Exploring a nanobody interface on an Aerococcus cysteine desulfurase

The surface that the nanobody covered on the target, a cysteine desulfurase from Aerococcus, was formed by helices, a strand and neighbouring loops. It offered aromatic and aliphatic side chains interspersed with charged ones. All structures and effects on binding described here were computed, not measured, and may be mistaken.

The target sequence, possibly a single domain of the protein: MAYPKTAKLPGGAKVYQLHPDCKKYSLRDYHFAETKSGNFQYDQEVKPDFASARSVRLKITVDKELTGLKMNVTNQKGLKTVNVFKSDGMADFVEALDFILADMEKYQIIQVVSD

The starting nanobody: ELQLVESGGGLVQAGGSLTVSCAASGDTSSIDAMGWSRQAPGKERELVAEILGPYVIFYADTVKGRFTISRDNAKNTLYLQMNSLKPEDTAMYYCAAKRLGPGPRVPRHWGQGTQVTVSG

Predicted structure:
Amino acid sequence: MAYPKTAKLPGGAKVYQLHPDCKKYSLRDYHFAETKSGNFQYDQEVKPDFASARSVRLKITVDKELTGLKMNVTNQKGLKTVNVFKSDGMADFVEALDFILADMEKYQIIQVVSD
Amino acid sequence: ELQLVESGGGLVQAGGSLTVSCAASGDTSSIDAMGWSRQAPGKERELVAEILGPYVIFYADTVKGRFTISRDNAKNTLYLQMNSLKPEDTAMYYCAAKRLGPGPRVPRHWGQGTQVTVSG
């Protein structure tokens, strides 16, 4: 009962699961950090482009048994959940997050499952 | 065929600055990310910094605040500006590109490297 099998970005429509071929080395190669409890955490600042002062943080945590995941997007300080899909003027963040998550799919970290 | 050619290495005094660059040519259409790794004699290669698209930059803790990675997409050229250099930064610096490939491992294409030597 550690982590749910499926996850979504806050306000997002796409539903994700861990890819069935995801391994611990896949997570490490993708810059997930192993926590003290043996879980894996991805926590990176995301900009719509590198010139921007605006950013959000993408956070993904995977349990140590690789059975489930949690996903969140927060403000720059990591304190508040942000719904990039509801806010006017955040479409550039939606594009950035979609790119990053699609890249994770390519390397078999996560997969999209049907709604 | 993808080719990565590093340049700009050399000898620099501790506390100094140096910029290395990596020109990518050939089949660049499959590159999702580019970065720098380094290897000192007798040590394992370690990731220094990496860019994913225009959206995410990763830095190793040992270089945060001193090194800056950047990319000129028009020239397919990756840069690493190294400030406040220390003798511990002495290493062969390799450019790497992550390519699409089957399976969960992230395949990398490596350049030949450029030597950075920091004298203290």

At the start, the binder's CDR2 loop lay against target H31, Q44, F50, F99 and I100, with binder Y55 making a backbone hydrogen bond to target K47. CDR1 met target D103 and K106, while CDR3 reached target Y25, D29, K106 and Y107. Each variant was made from, and compared with, the best design so far, called the current lead. Swaps always refer to binder residues.

The first variant, D32->K + R99->E + V106->I, was predicted to be tolerated, with no clear change. In CDR1, a salt bridge to target K106 gave way to neighbouring positive charges. In CDR3, binder E99 lacked the backbone hydrogen bond that arginine had made to target Y107, while binder I106 still rested on that ring. These contacts did not explain the even result, and the starting design remained the current lead.

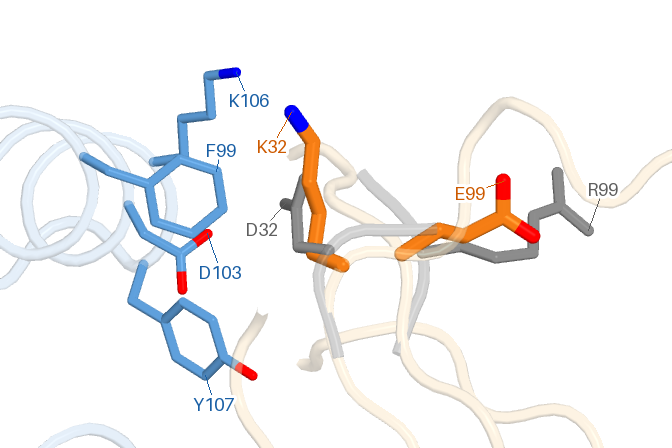
D32->K and R99->E near target F99, D103, K106 and Y107, with old side chains gray, new ones orange and target residues blue. Only one of the repeated predictions is pictured each time, with dashes for its possible hydrogen bonds; the description keeps to bonds found in a majority of the models.

E50->R + L52->F + P54->I was predicted to be severely damaging. In CDR2, E50 had hydrogen-bonded to target H31, L52 had lain against target F99 and I100, and P54 had grazed the target's 47 to 50 loop. The variant could not be placed reliably on the target. Charge reversal or added bulk might have been responsible, but no swap could be singled out.

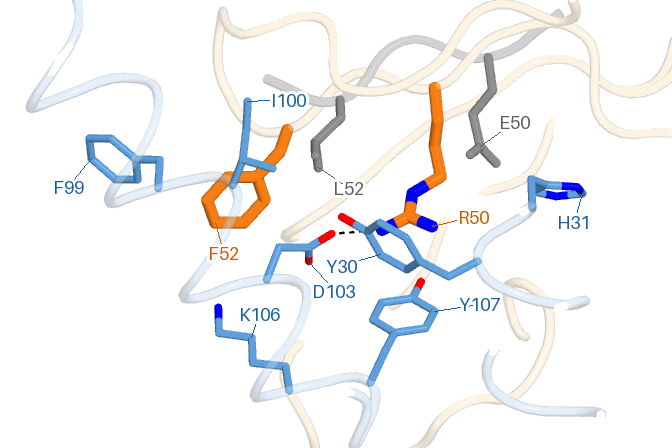
L52->F and E50->R among target residues including H31, F99 and I100.

L52->M was predicted to be advantageous and was carried forward. Where leucine had touched target F99 and I100, methionine settled against target Y30 and H31. Its unbranched, flexible chain and polarizable sulfur may have suited those rings.

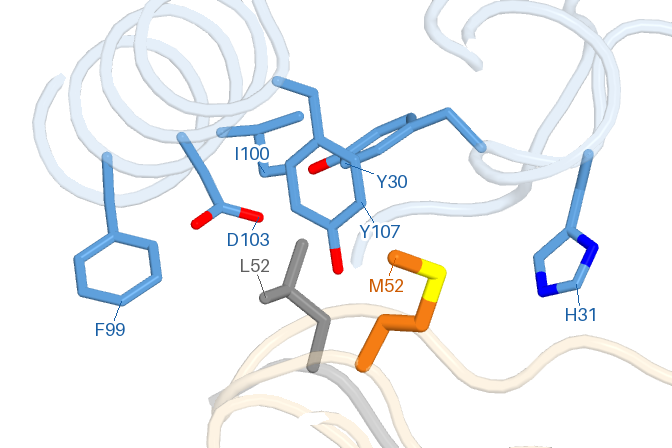
L52->M with target Y30, H31, F99 and I100 nearby.

For D32->V, the prediction was damaging. In the current lead, the aspartate hydrogen-bonded to target Y107 despite lying near the acidic target D103. Valine only brushed Y107, and binder R105 lost its salt bridge to target D29. The polar bond was apparently worth more than relief from charge repulsion.

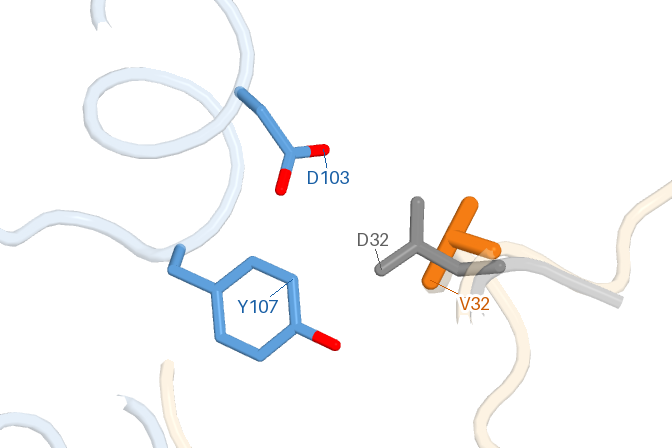
D32->V beside target D103 and Y107.

F58->Q came out as strongly damaging in the prediction. This CDR2 phenylalanine had leaned on target H31, and with glutamine no dependable binding arrangement emerged. A flexible amide probably could not replace a flat ring against the histidine.

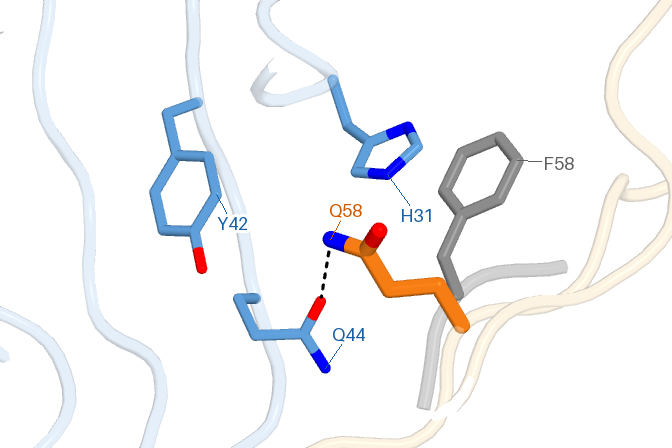
F58->Q near target H31, Y42 and Q44.

M52->G was also predicted to be severely damaging. Glycine has no side chain, and the contacts with target Y30 and H31 disappeared. Binder Y55 lost its backbone bond to target K47, and binder V56 left target Q44 and I100 for F99. Although binder D32 regained its salt bridge, the shifts suggested that a side chain at 52 helped seat CDR2 as a whole.

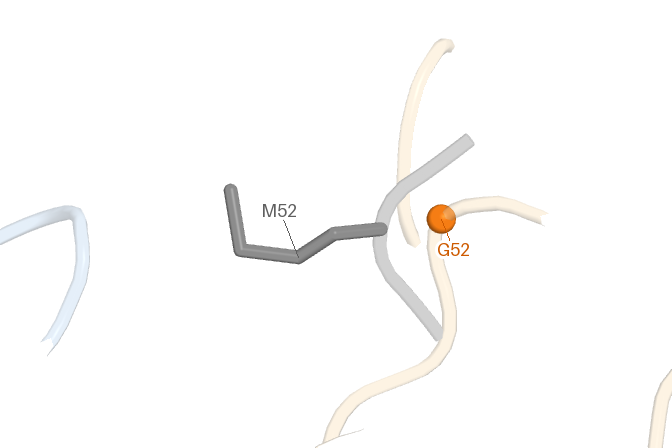
M52->G, with the old binder laid onto the new pose and no target residue close enough to draw.

In CDR3, K98->H was predicted to be damaging. Lysine had donated a hydrogen bond to the backbone of target D29, whereas histidine made no lasting contact, plausibly because it is shorter. Binder D32 and V106 also lost their respective hydrogen bond and packing with target Y107.

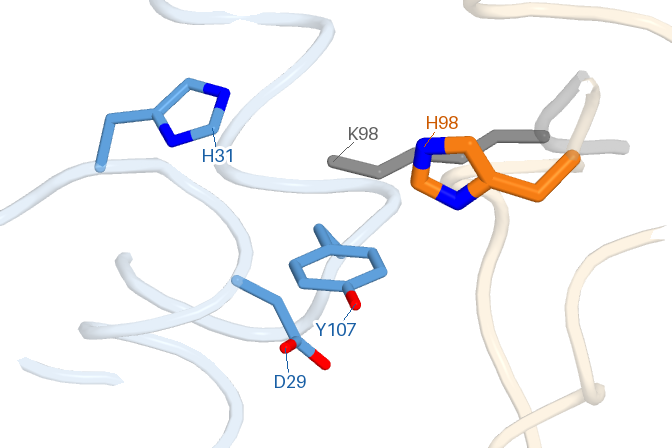
K98->H with target D29, H31 and Y107.

On its own, D32->K was predicted to be highly damaging. It removed the hydrogen bond to target Y107 and put a positive charge near target K106. The same swap had been tolerated with two companions and leucine at binder position 52, so its cost seemed to depend on context.

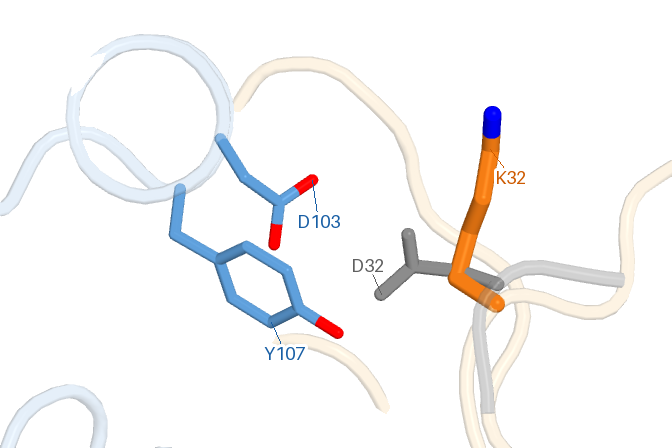
D32->K beside target D103 and Y107.

L100->V was predicted to be advantageous, and it joined M52 in the current lead. Both side chains lay against target K106 and Y107, so the difference appeared elsewhere in CDR3. Binder P102 reached target Y107, binder R105 hydrogen-bonded to target Q108, and binder R108 formed a salt bridge with target D29. In exchange, R105 left target Y25 and D29, and binder K98 lost its bond to the D29 backbone. The shorter, beta-branched valine may have let the loop settle differently.

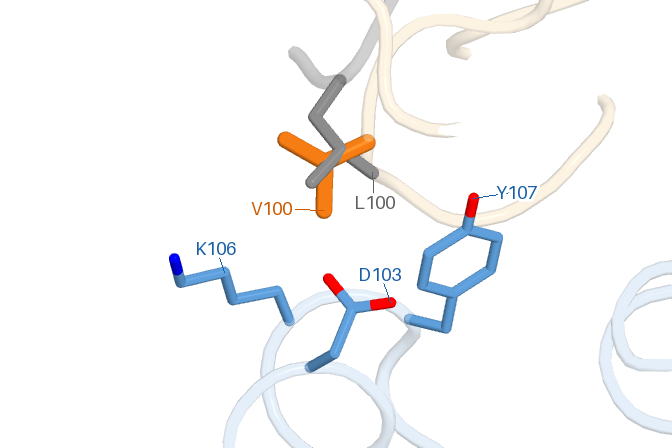
L100->V near target D103, K106 and Y107.

Together, D32->S + V56->I + P104->V were predicted to be severely damaging. Serine gave up the aspartate's hydrogen bond and packing with target Y107. Isoleucine added target V46 to the contacts with Q44 and I100, and binder V104 added target S26 and Q108 to Y25. Binder V100 and P102, however, came off Y107. Losing hold of that tyrosine may have outweighed the gains, though the swaps' effects could not be separated.

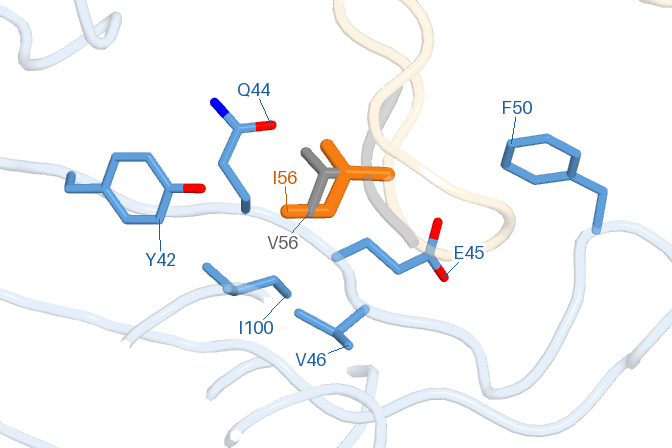
V56->I among target residues including Q44, V46 and I100.

The prediction for E50->K + V56->R + F58->N was strongly damaging as well. Binder E50 and F58 had engaged target H31, and binder V56 had sat between target Q44 and I100. No trustworthy placement was found for the variant. Altering both histidine partners while bringing charge to a partly hydrophobic site was a plausible cause.

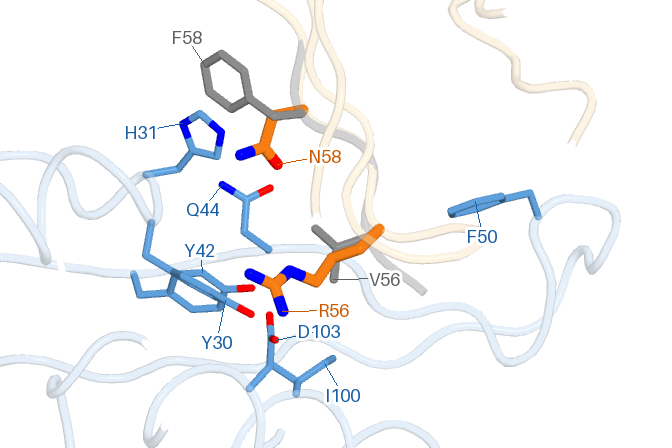
V56->R and F58->N, with the variant laid onto the earlier design's pose, near target H31, Y42, Q44 and I100.

P102->S was predicted to be damaging. The CDR3 proline had rested on target Y107 and Q108, but serine only skimmed target K106. New backbone bonds formed to target K106 and S26, while binder K98 and V100 slipped off Y107. Proline's rigidity may have helped hold the loop against that ring.

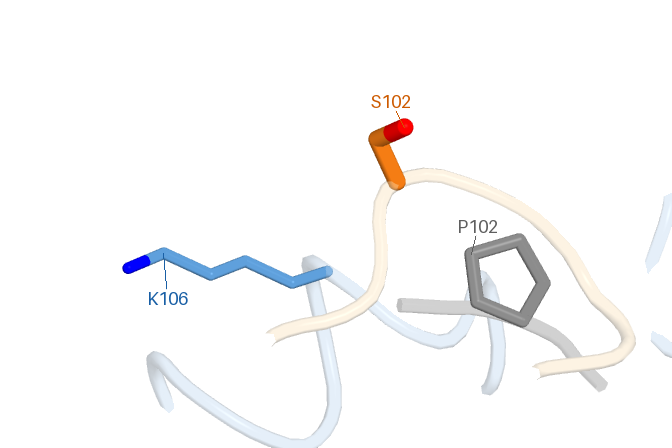
P102->S near target K106, with the old binder laid onto the new pose.

Further along CDR3, P104->G was predicted to be very damaging. Packing against target Y25 was replaced by glancing contact with target K106, Y107 and Q108. Binder P102 left Y107, and in CDR2, M52 traded target Y30 for F99 and I100. In this background, the added flexibility seemed to disturb both loops.

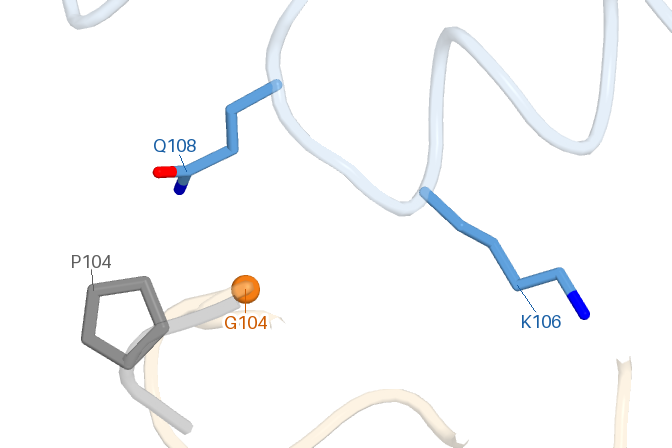
P104->G near target K106 and Q108, with the old binder laid onto the new pose.

S29->F, in CDR1, gave a damaging prediction. Neither residue touched the target consistently, so direct contacts offered no explanation. Binder V100 lost its packing with target K106 and Y107, which hinted at an indirect effect on CDR3.

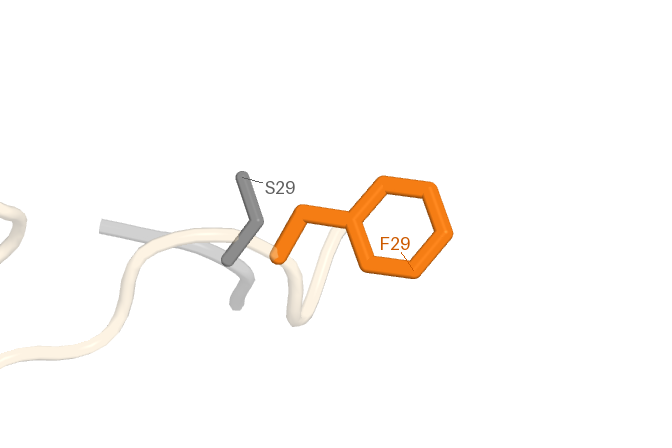
S29->F, with no target residue close enough to draw.

V56->T + R99->T + P104->G was predicted to be advantageous, and all three swaps entered the current lead. Binder T56 kept contact with target I100 and exchanged target Q44 for V46. Binder position 99 lost a faint contact with target Y107, and G104 again gave up target Y25. Elsewhere, binder E50 closed against target H31, K98 regained the target D29 backbone, and V106 took up packing on Y107 as K98 and P102 left it. Since P104->G alone had fared badly, its companions apparently offset or altered its effect.

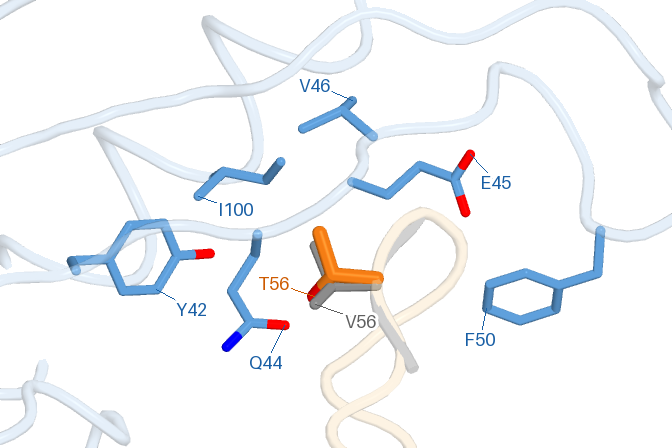
V56->T among target residues including Q44, V46 and I100.

T56->W was predicted to be severely damaging. Tryptophan left target V46 and I100, spread over target Y30, H31, Y42 and Q44, and hydrogen-bonded to Q44. Meanwhile binder E50 and M52 lost their packing on H31, and binder Y55 lost its backbone bond to target K47. The large ring probably made its contacts by displacing its neighbours.

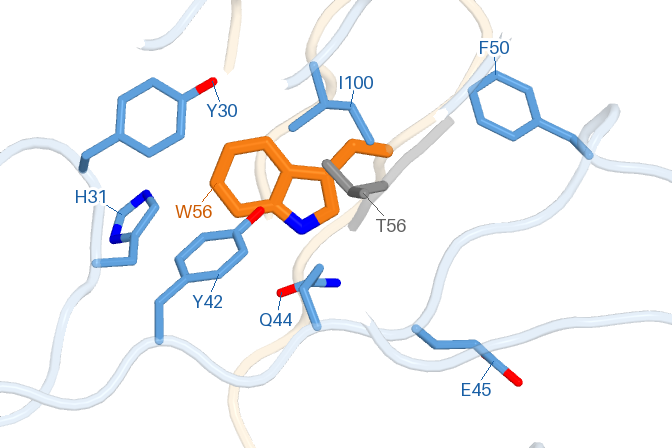
T56->W with target Y30, H31, Y42, Q44 and I100.

The reversal T56->V was predicted to be strongly damaging. Valine returned from target V46 to Q44 while keeping I100, binder M52 left target H31, and binder Y55 left target I100. This isolated threonine as important in this background. The two residues are similar in size, so the hydroxyl presumably mattered, although it showed no hydrogen bond to the target.

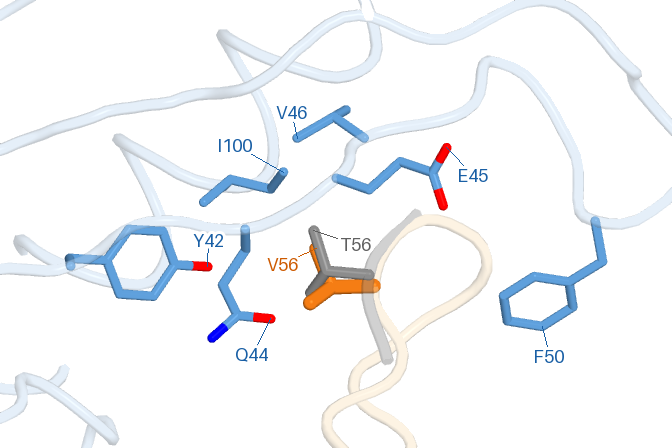
T56->V near target Q44, V46 and I100.

The best design overall carried L52->M + V56->T + R99->T + L100->V + P104->G and was predicted to be far better than the start.

Its sequence: ELQLVESGGGLVQAGGSLTVSCAASGDTSSIDAMGWSRQAPGKERELVAEIMGPYTIFYADTVKGRFTISRDNAKNTLYLQMNSLKPEDTAMYYCAAKTVGPGGRVPRHWGQGTQVTVSG

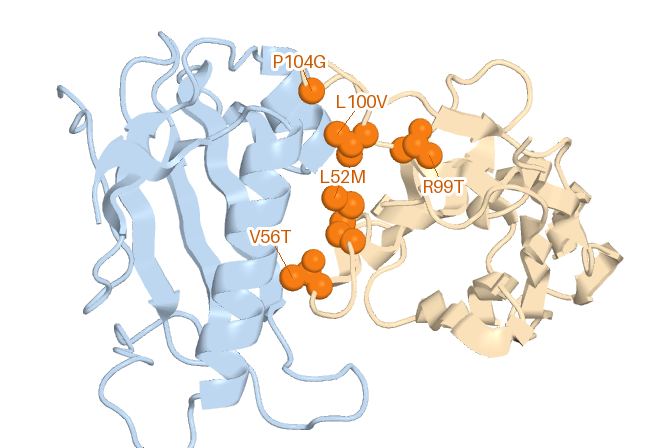
The whole final complex, with the target pale blue, the binder pale orange and side chains that differ from the start as orange spheres.

The predictions favored a binder whose CDR2 surrounded target H31 with an acidic E50, a flexible hydrophobic M52 and an aromatic F58, although E50 was never changed alone. They favored a small threonine at 56 against target V46 and I100. Beside it, binder Y55, never swapped, covered target P48, A96, F99 and I100 and bonded to the K47 backbone. Target Y107 was best served by a hydrogen-bonding aspartate at binder 32 and a compact valine at 100, with V106 alongside, while target D29 was met by the long, basic K98 and R108 of the binder.

The predictions disfavored removing the side chain at binder 52, replacing the ring at 58 with an amide, adding bulk at 29 or 56, and introducing lysine at 32 or replacing a CDR3 proline as a lone swap. Extra contacts at one position were no advantage when the hold on target H31 or Y107 loosened.